The target is an ArnR1-like winged helix-turn-helix domain-containing protein.

Target sequence: MRGPESRSRWEIILDILRVTSEGEGRAKKTRIMQYAYLDWRNFQRHFGFLQEKEFISDHTDPKEGTSYYLTERGIDLMGRLNAVQKMLR

Starting minibinder sequence: SKKLTVKKRIKILKKELKQVKEFIKDVKADIKDIKKRGKDPSGAKLIKDLRRILREIKRYFREVKRLLRAYRSGKGPSQAVFEAVVLQ

A model of the two together, with the target as the first chain:
């Protein structure tokens, strides 16, 4: 359960990357926040970092608005963090 | 590392306002999209959660604006108060 115990920063980042990847290029910011179980302040900080370092990028469609996807750097980071998580289990 | 000039605090607040304003727009747009799908009862729960979040973000936006005005007028609070509002 993801109750009051906080995840570490790398666990939060991995959760955001996973949810973003599962959206297959159509993920909305609010959906990512919801499925990563983040309050909006923690989400803004970590998601902003991921955008700034170009792990996550965006695409704006006139009809659907802005959606988010993992860059190649983001896919690589997700893979590396997955491997770390498996080693720690 | 812990010292922030008033000019740096203003810069941080300007960046924060821009990011929070964009986040408000994102939340509003998402609520609108869910409403367009109209027939789905599971969407009603999501809208309720997003509206709660939207209220929290709007309250924070107003507080950051107030803080920025205070610093620009030379009446801004201490760094400790600034950090309590912005940096948690």
């Amino acid at each position: 359960m993801r109750g009051p115990e906080s995840r570490s920063r790398w666990e939060i980042i991995l959760d955001i990357l996973r949810v973003t990847s599962e959206g297959e290029g159509r993920a909305k910011k609010t959906r990512i926040m919801q499925y990563a179980y983040l309050d909006w302040r923690n989400f803004q900080r970590h998601f902003g970092f991921l955008q700034e370092k170009e792990f996550i990028s965006d695409h704006t469609d006139p009809k659907e608005g802005t959606s988010y996807y993992l860059t190649e750097r983001g896919i690589d980071l997700m893979g590396r963090l997955n491997a770390v998580q498996k080693m720690l289990r | 590392s812990k010292k922030l000039t008033v000019k740096k605090r203003i810069k941080i607040l300007k960046k924060e306002l821009k990011q929070v304003k964009e986040f408000i727009k994102d939340v509003k747009a998402d609520i609108k999209d869910i409403k367009k799908r109209g027939k789905d009862p599971s969407g009603a729960k999501l809208i309720k959660d997003l509206r709660r979040i939207l209220r929290e973000i709007k309250r924070y936006f107003r507080e950051v604006k107030r803080l920025l005005r205070a610093y620009r007028s030379g009446k801004g609070p201490s760094q400790a108060v600034f950090e309590a509002v912005v940096l948690q």

Every structure and binding verdict here is computed from a modeled interface, not measured.

Problem 1. Ile57, in the binder's second helix, rests against target Trp40. What does I57N do?

Solution. Predicted affinity is far lower, and the starting sequence remains the working design. The mutant has no reliable placement, probably because a polar amide is a poor partner for the broad indole ring.

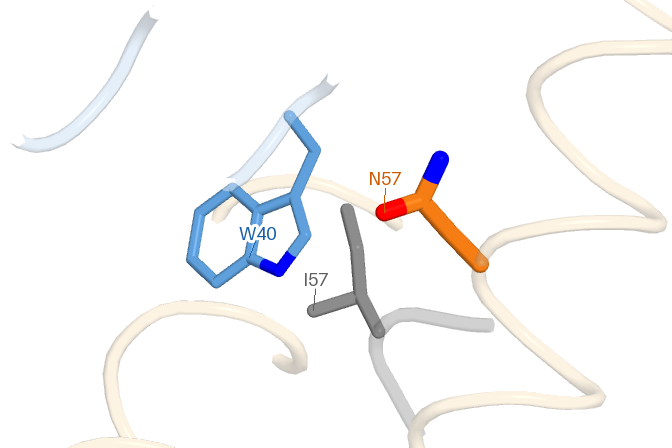
I57N beside target Trp40, with the old side chain gray, the new one orange and the target blue. The close-ups each come from a single predicted structure, whose polar contacts are dashed; the discussion ignores those that don't recur across predictions.

Problem 2. Binder Thr5 lies in a loop with no lasting target contact. How does T5S fare?

Solution. It scores level with the working design and is not kept. Ser5 is equally uninvolved, and binder Gln88 leaves target Arg41 at no evident cost.

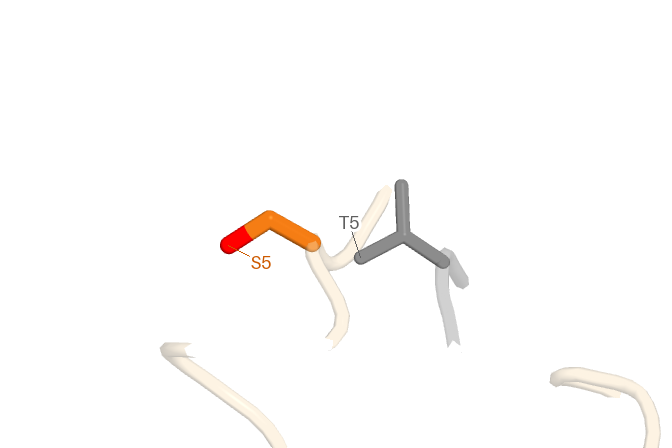
T5S, with no target residue near enough to draw.

Problem 3. Binder Lys15 forms a salt bridge with target Glu52, while Leu50 and Ile53 lean on target Thr30 and Met33, respectively. What follows from K15R, L50K and I53R?

Solution. The calculation strongly disfavors this mutant and finds no convincing complex, so it is dropped. Charging two hydrophobic contact positions is the likely cause, though no change is isolated.

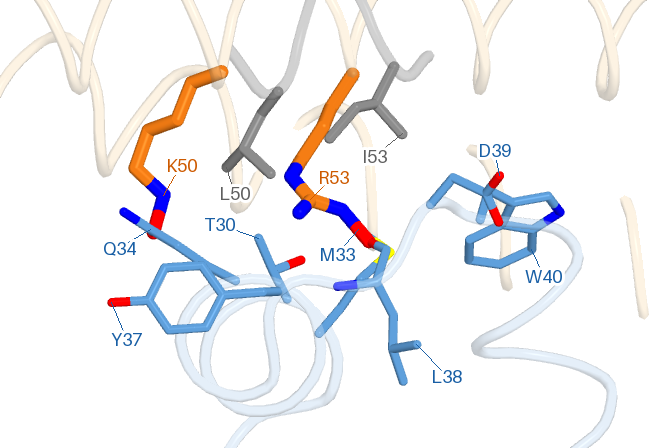
I53R and L50K near target Thr30, Met33, Gln34 and Trp40.

Problem 4. Leu46, in the binder's second helix, only grazes target Gln34. What does L46R do?

Solution. Predicted affinity is higher, and this becomes the working design. Arg46 lies along target Arg31 and hydrogen-bonds to Gln34, while binder Arg37 gains a salt bridge with target Glu64. A long side chain with a polar tip seems to suit this spot despite the neighboring positive charge.

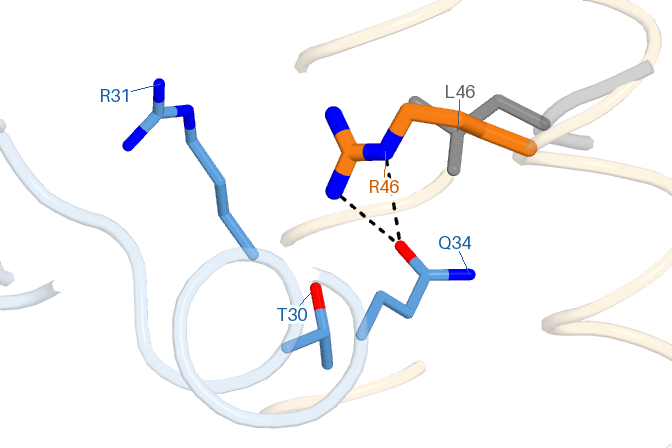
L46R with target Thr30, Arg31 and Gln34.

Problem 5. Binder Asp30 touches target Lys28 and hydrogen-bonds to Thr30, binder Lys36 skims target Lys63, and binder Asp49 hydrogen-bonds to target Gln34. How do D30K, K36R and D49Q fare together?

Solution. The mutant scores far below the working design and is discarded. No dependable pose emerges. Lys30 plausibly forfeits the hydrogen bonds and repels target Lys28, but the other changes may contribute.

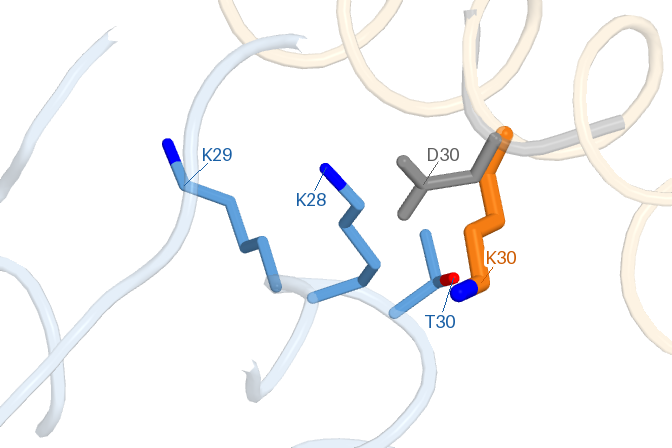
D30K laid onto the earlier design's pose, with target Lys28, Lys29 and Thr30.

Problem 6. Asp33, in the binder's first helix, sits near another acid, target Glu64. What does D33N do?

Solution. By the model, it is less likely to bind, so Asp33 stays. Asn33 only brushes target Lys28 and Glu64, and binder Arg46 loses its hydrogen bond to target Gln34. That loss may outweigh any relief of repulsion.

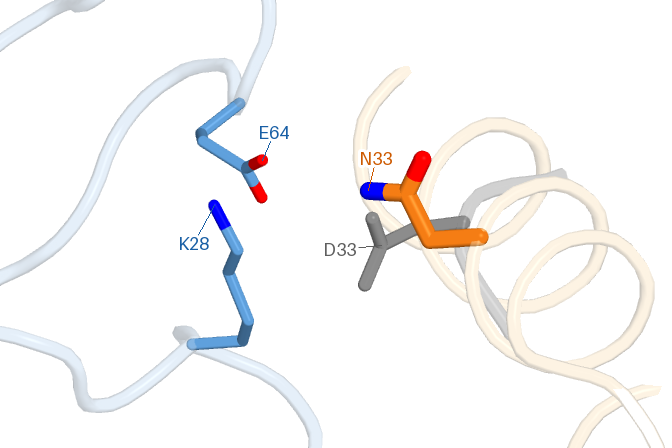
D33N with target Lys28 and Glu64.

Problem 7. Binder Gln19 grazes target Gln44, while Val27 and Ile57 sit against target Thr30 and Trp40, respectively. What comes of Q19E, V27A and I57V?

Solution. The calculation favors the trio, which enters the working design. The pose shifts, and Glu19 replaces binder Asp26 as the salt-bridge partner of target Lys29. Ala27 hardly reaches Thr30, and Val57 still meets Trp40. Binder Glu22 gains hydrogen bonds to target Thr66, and binder Phe23 now touches Thr30. Smaller side chains may permit this reseating, but no single change can take the credit.

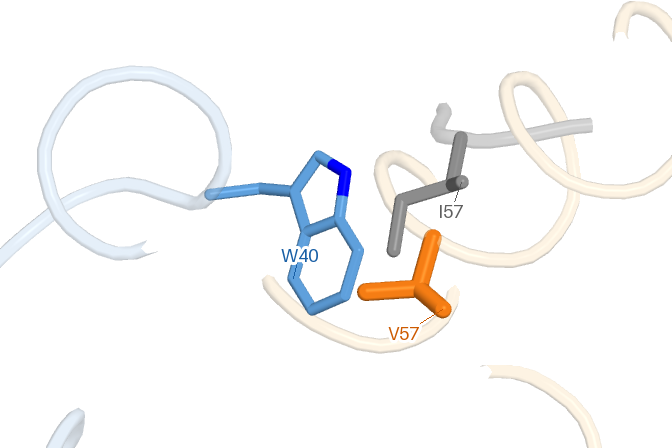
I57V beside target Trp40.

Problem 8. Ile53, in the binder's second helix, contacts target Met33. How does I53L compare?

Solution. Predicted affinity is lower, so Ile53 remains. Leu53 also contacts Met33, leaving the result unexplained, though its different branching may fit less well.

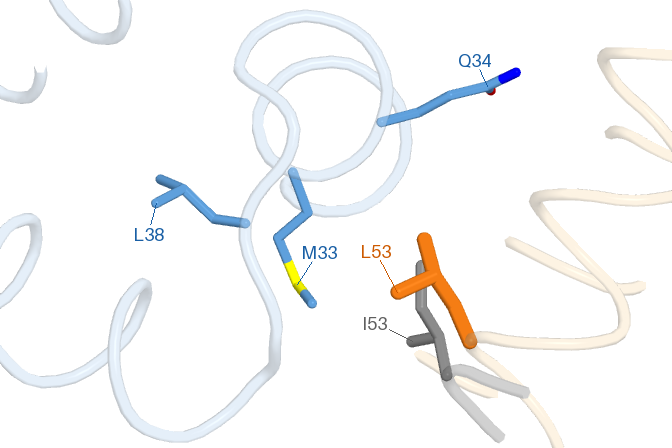
I53L with target Met33, Gln34 and Leu38.

Problem 9. Glu56, in the binder's second helix, hydrogen-bonds to the backbone of target Trp40. What does E56F do?

Solution. The model makes binding much less likely, and the change is dropped. The binder cannot be placed with confidence, perhaps because phenylalanine adds bulk and cannot form that bond.

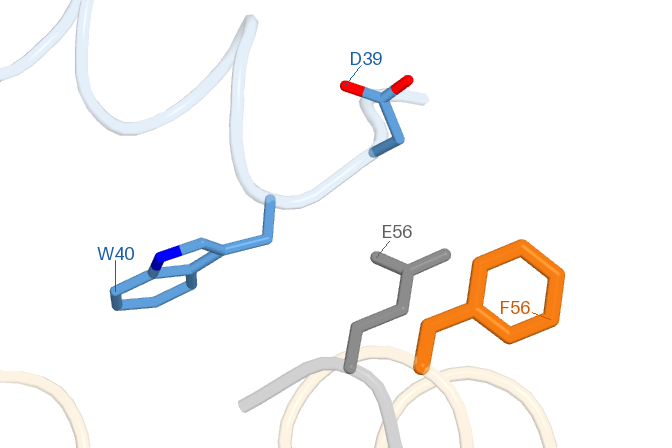
E56F with target Asp39 and Trp40.

Problem 10. Glu19, in the binder's first helix, pairs with target Lys29. How does E19Y fare?

Solution. It scores below the working design, which stands. In a shifted pose, Tyr19 touches target Gln44, Arg45 and Gly48 and hydrogen-bonds to Glu52. Binder Asp26 regains Lys29, but binder Phe23 and Glu22 lose target Lys29 and Thr66, respectively. The ring apparently encourages a less favorable seating.

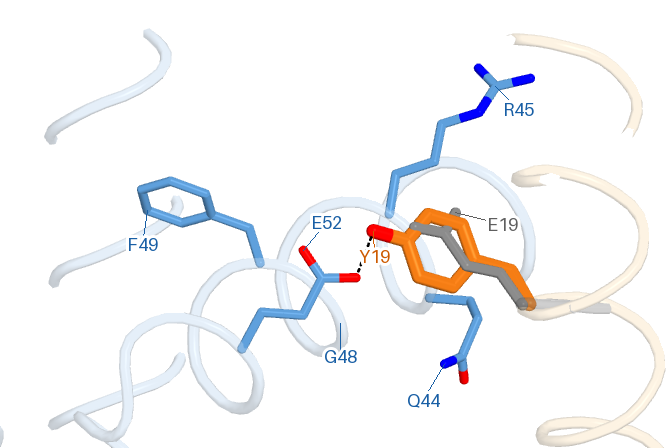
E19Y, with the old binder laid onto the new pose, near target Gln44, Arg45, Gly48, Phe49 and Glu52.

Problem 11. Binder Glu56 accepts a backbone hydrogen bond from target Trp40. What happens with E56Q?

Solution. The calculation disfavors it, so Glu56 stays. Gln56 keeps the bond and touches target Asp39, but binder Glu19 trades target Lys29 for Gln44, and hydrogen bonds to target Thr66 and Gln34 are lost. Keeping the Trp40 bond seems insufficient, so the carboxylate itself may matter.

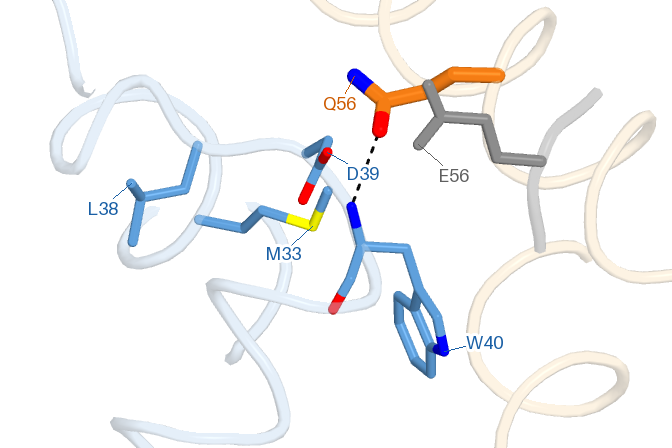
E56Q with target Met33, Leu38, Asp39 and Trp40.

Problem 12. Val20, in the binder's first helix, presses on target Trp40. What does V20A do?

Solution. The mutant is more likely to bind, by the model, and becomes the working design. Ala20 scarcely reaches Trp40, while binder Asp49 and Glu19 gain hydrogen bonds to target Gln34 and Gln44, respectively. Less bulk may let the helices settle better, even though the salt bridge to target Lys29 and the bonds to Thr66 disappear.

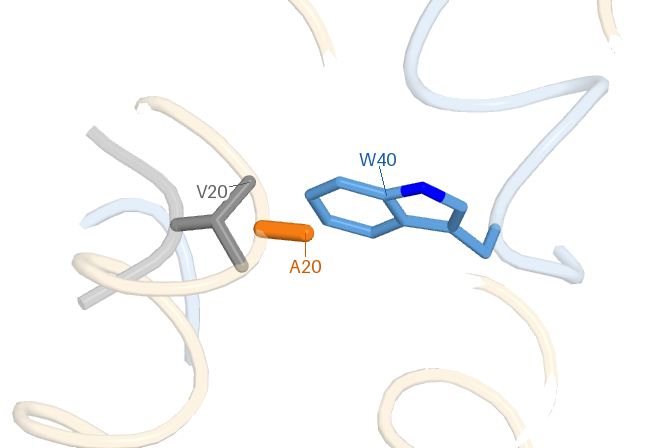
V20A beside target Trp40.

Problem 13. Phe61, in the binder's second helix, makes no persistent target contact. How does F61Y fare?

Solution. Predicted affinity is essentially unchanged, and Phe61 is retained. Tyr61 finds no regular partner either, which probably explains the tie.

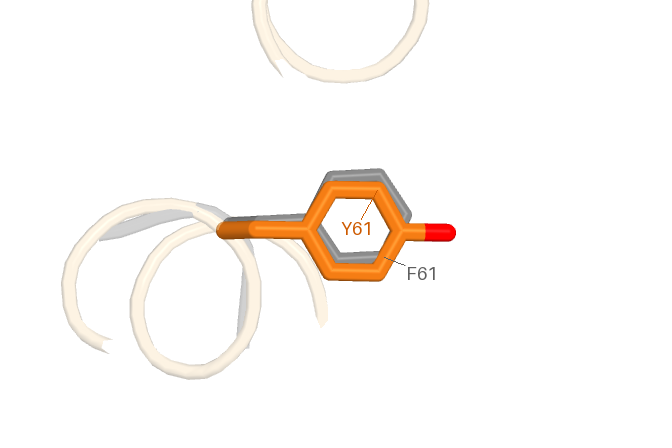
F61Y, with no target residue within drawing distance.

Problem 14. Binder Glu19 hydrogen-bonds to target Gln44, binder Glu22 has no regular partner, and binder Phe23 nestles among target Lys29, Thr30, Met33 and Trp40. What follows from E19K, E22A and F23L?

Solution. The mutant scores far below the working design and is set aside. Leu23 loses Met33 and Trp40, Lys19 merely brushes Gln44, and Ala22 stays unengaged. Losing both the ring and the hydrogen bond probably hurts, though their shares cannot be separated.

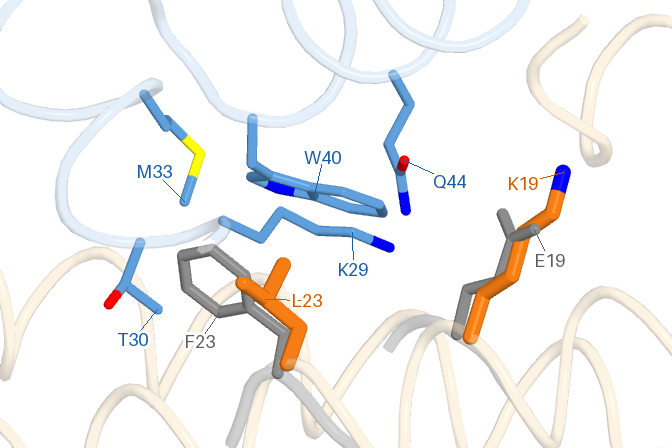
F23L and E19K with target Lys29, Thr30, Met33, Trp40 and Gln44.

Problem 15. Binder Glu19 hydrogen-bonds to target Gln44. What does E19R do alone?

Solution. It lowers predicted affinity, so Glu19 stays. Arg19 makes only glancing contact with target Trp40 and Gln44. The missing bond and a positive charge near target Lys29 are plausible causes.

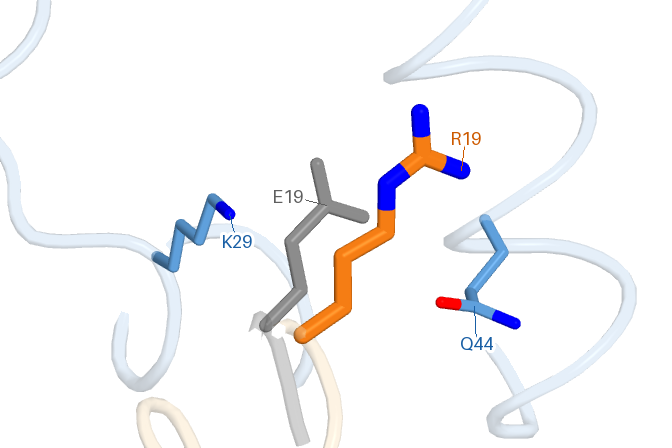
E19R with target Lys29 and Gln44.

Problem 16. Binder Asp30 hydrogen-bonds to target Thr30, binder Ile53 meets target Met33 and Gln34, and the binder's terminal Gln88 contacts target Arg41 and Arg45. How do D30E, I53L and Q88E fare?

Solution. The calculation shows no clear preference, and the working design stands. Glu30 keeps the bond, Leu53 retains only Gln34, and Glu88 loosens from both arginines. Binder Glu22 regains a hydrogen bond to target Thr66. Since I53L alone is disfavored in an earlier design, gains and losses may cancel here.

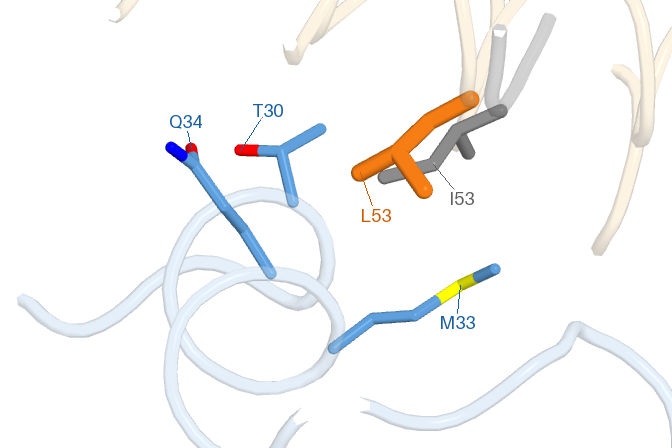
I53L with target Thr30, Met33 and Gln34.

Problem 17. Binder Glu56 lies against target Asp39 and Trp40, bonding to the latter's backbone. What does E56Y do?

Solution. Predicted affinity is much lower, and Glu56 is kept. Tyr56 touches Trp40 without the backbone bond, and binder Glu19 and Asp49 lose their bonds to target Gln44 and Gln34. Glutamate's polar grip seems worth the like charge beside Asp39.

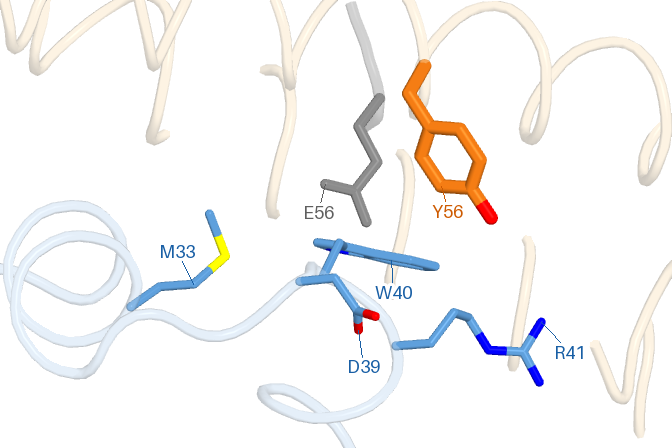
E56Y with target Met33, Asp39, Trp40 and Arg41.

Problem 18. Binder Ile53 rests on target Met33 and Gln34. How does I53M fare?

Solution. It scores above the working design and is adopted. Met53 keeps both partners, and binder Glu22 gains a hydrogen bond to target Thr66. A flexible, unbranched side chain may follow this surface better than isoleucine or leucine.

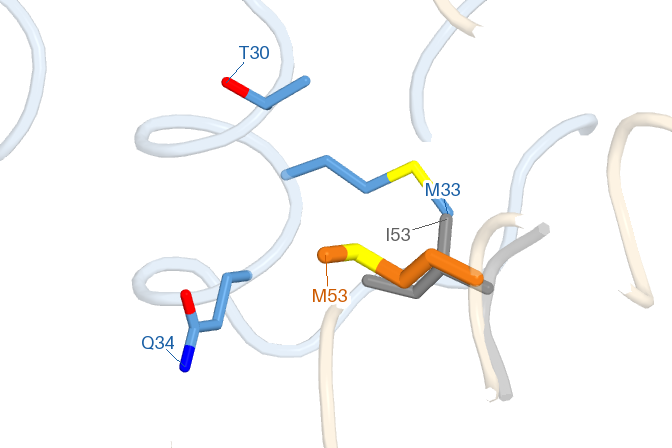
I53M with target Thr30, Met33 and Gln34.

The best design overall carries Q19E, V20A, V27A, L46R, I53M and I57V, and its predicted affinity is far higher than the starting binder's.

Final sequence: SKKLTVKKRIKILKKELKEAKEFIKDAKADIKDIKKRGKDPSGAKRIKDLRRMLREVKRYFREVKRLLRAYRSGKGPSQAVFEAVVLQ

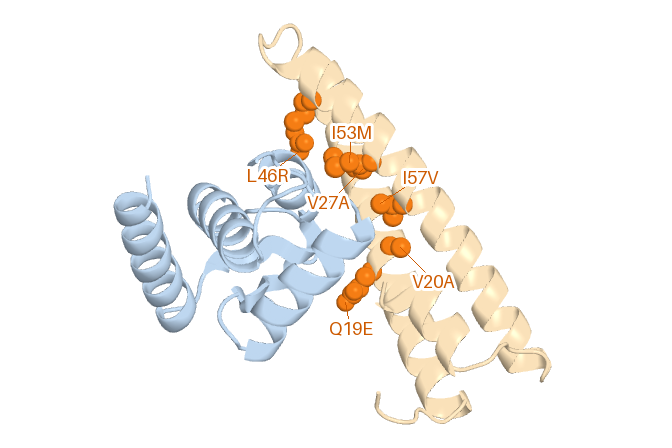
The final complex, with the target pale blue, the binder pale orange and side chains that differ from the start as orange spheres.

For this target, the predictions favor a hydrophobic center over its Thr30, Met33 and Trp40. The binder supplies aromatic Phe23 and Tyr60, aliphatic Leu50 and Val57, and flexible Met53, with a small alanine at position 20. Around that center they favor hydrogen-bonding acids: binder Glu19 for target Gln44, Asp30 for target Thr30, Asp49 for target Gln34, and especially Glu56 for the target's Trp40 backbone. Binder Arg46 also reaches Gln34, and binder Glu63 pairs with target Arg41, though Tyr60 and Glu63 are never varied.

The predictions disfavor asparagine at binder positions 33 and 57, leucine alone at 53, rings or glutamine at 56, and arginine or tyrosine at 19. Positive charges at 30, 50 and 53 and loss of the ring at 23 also look best avoided, although that evidence comes only from combined changes.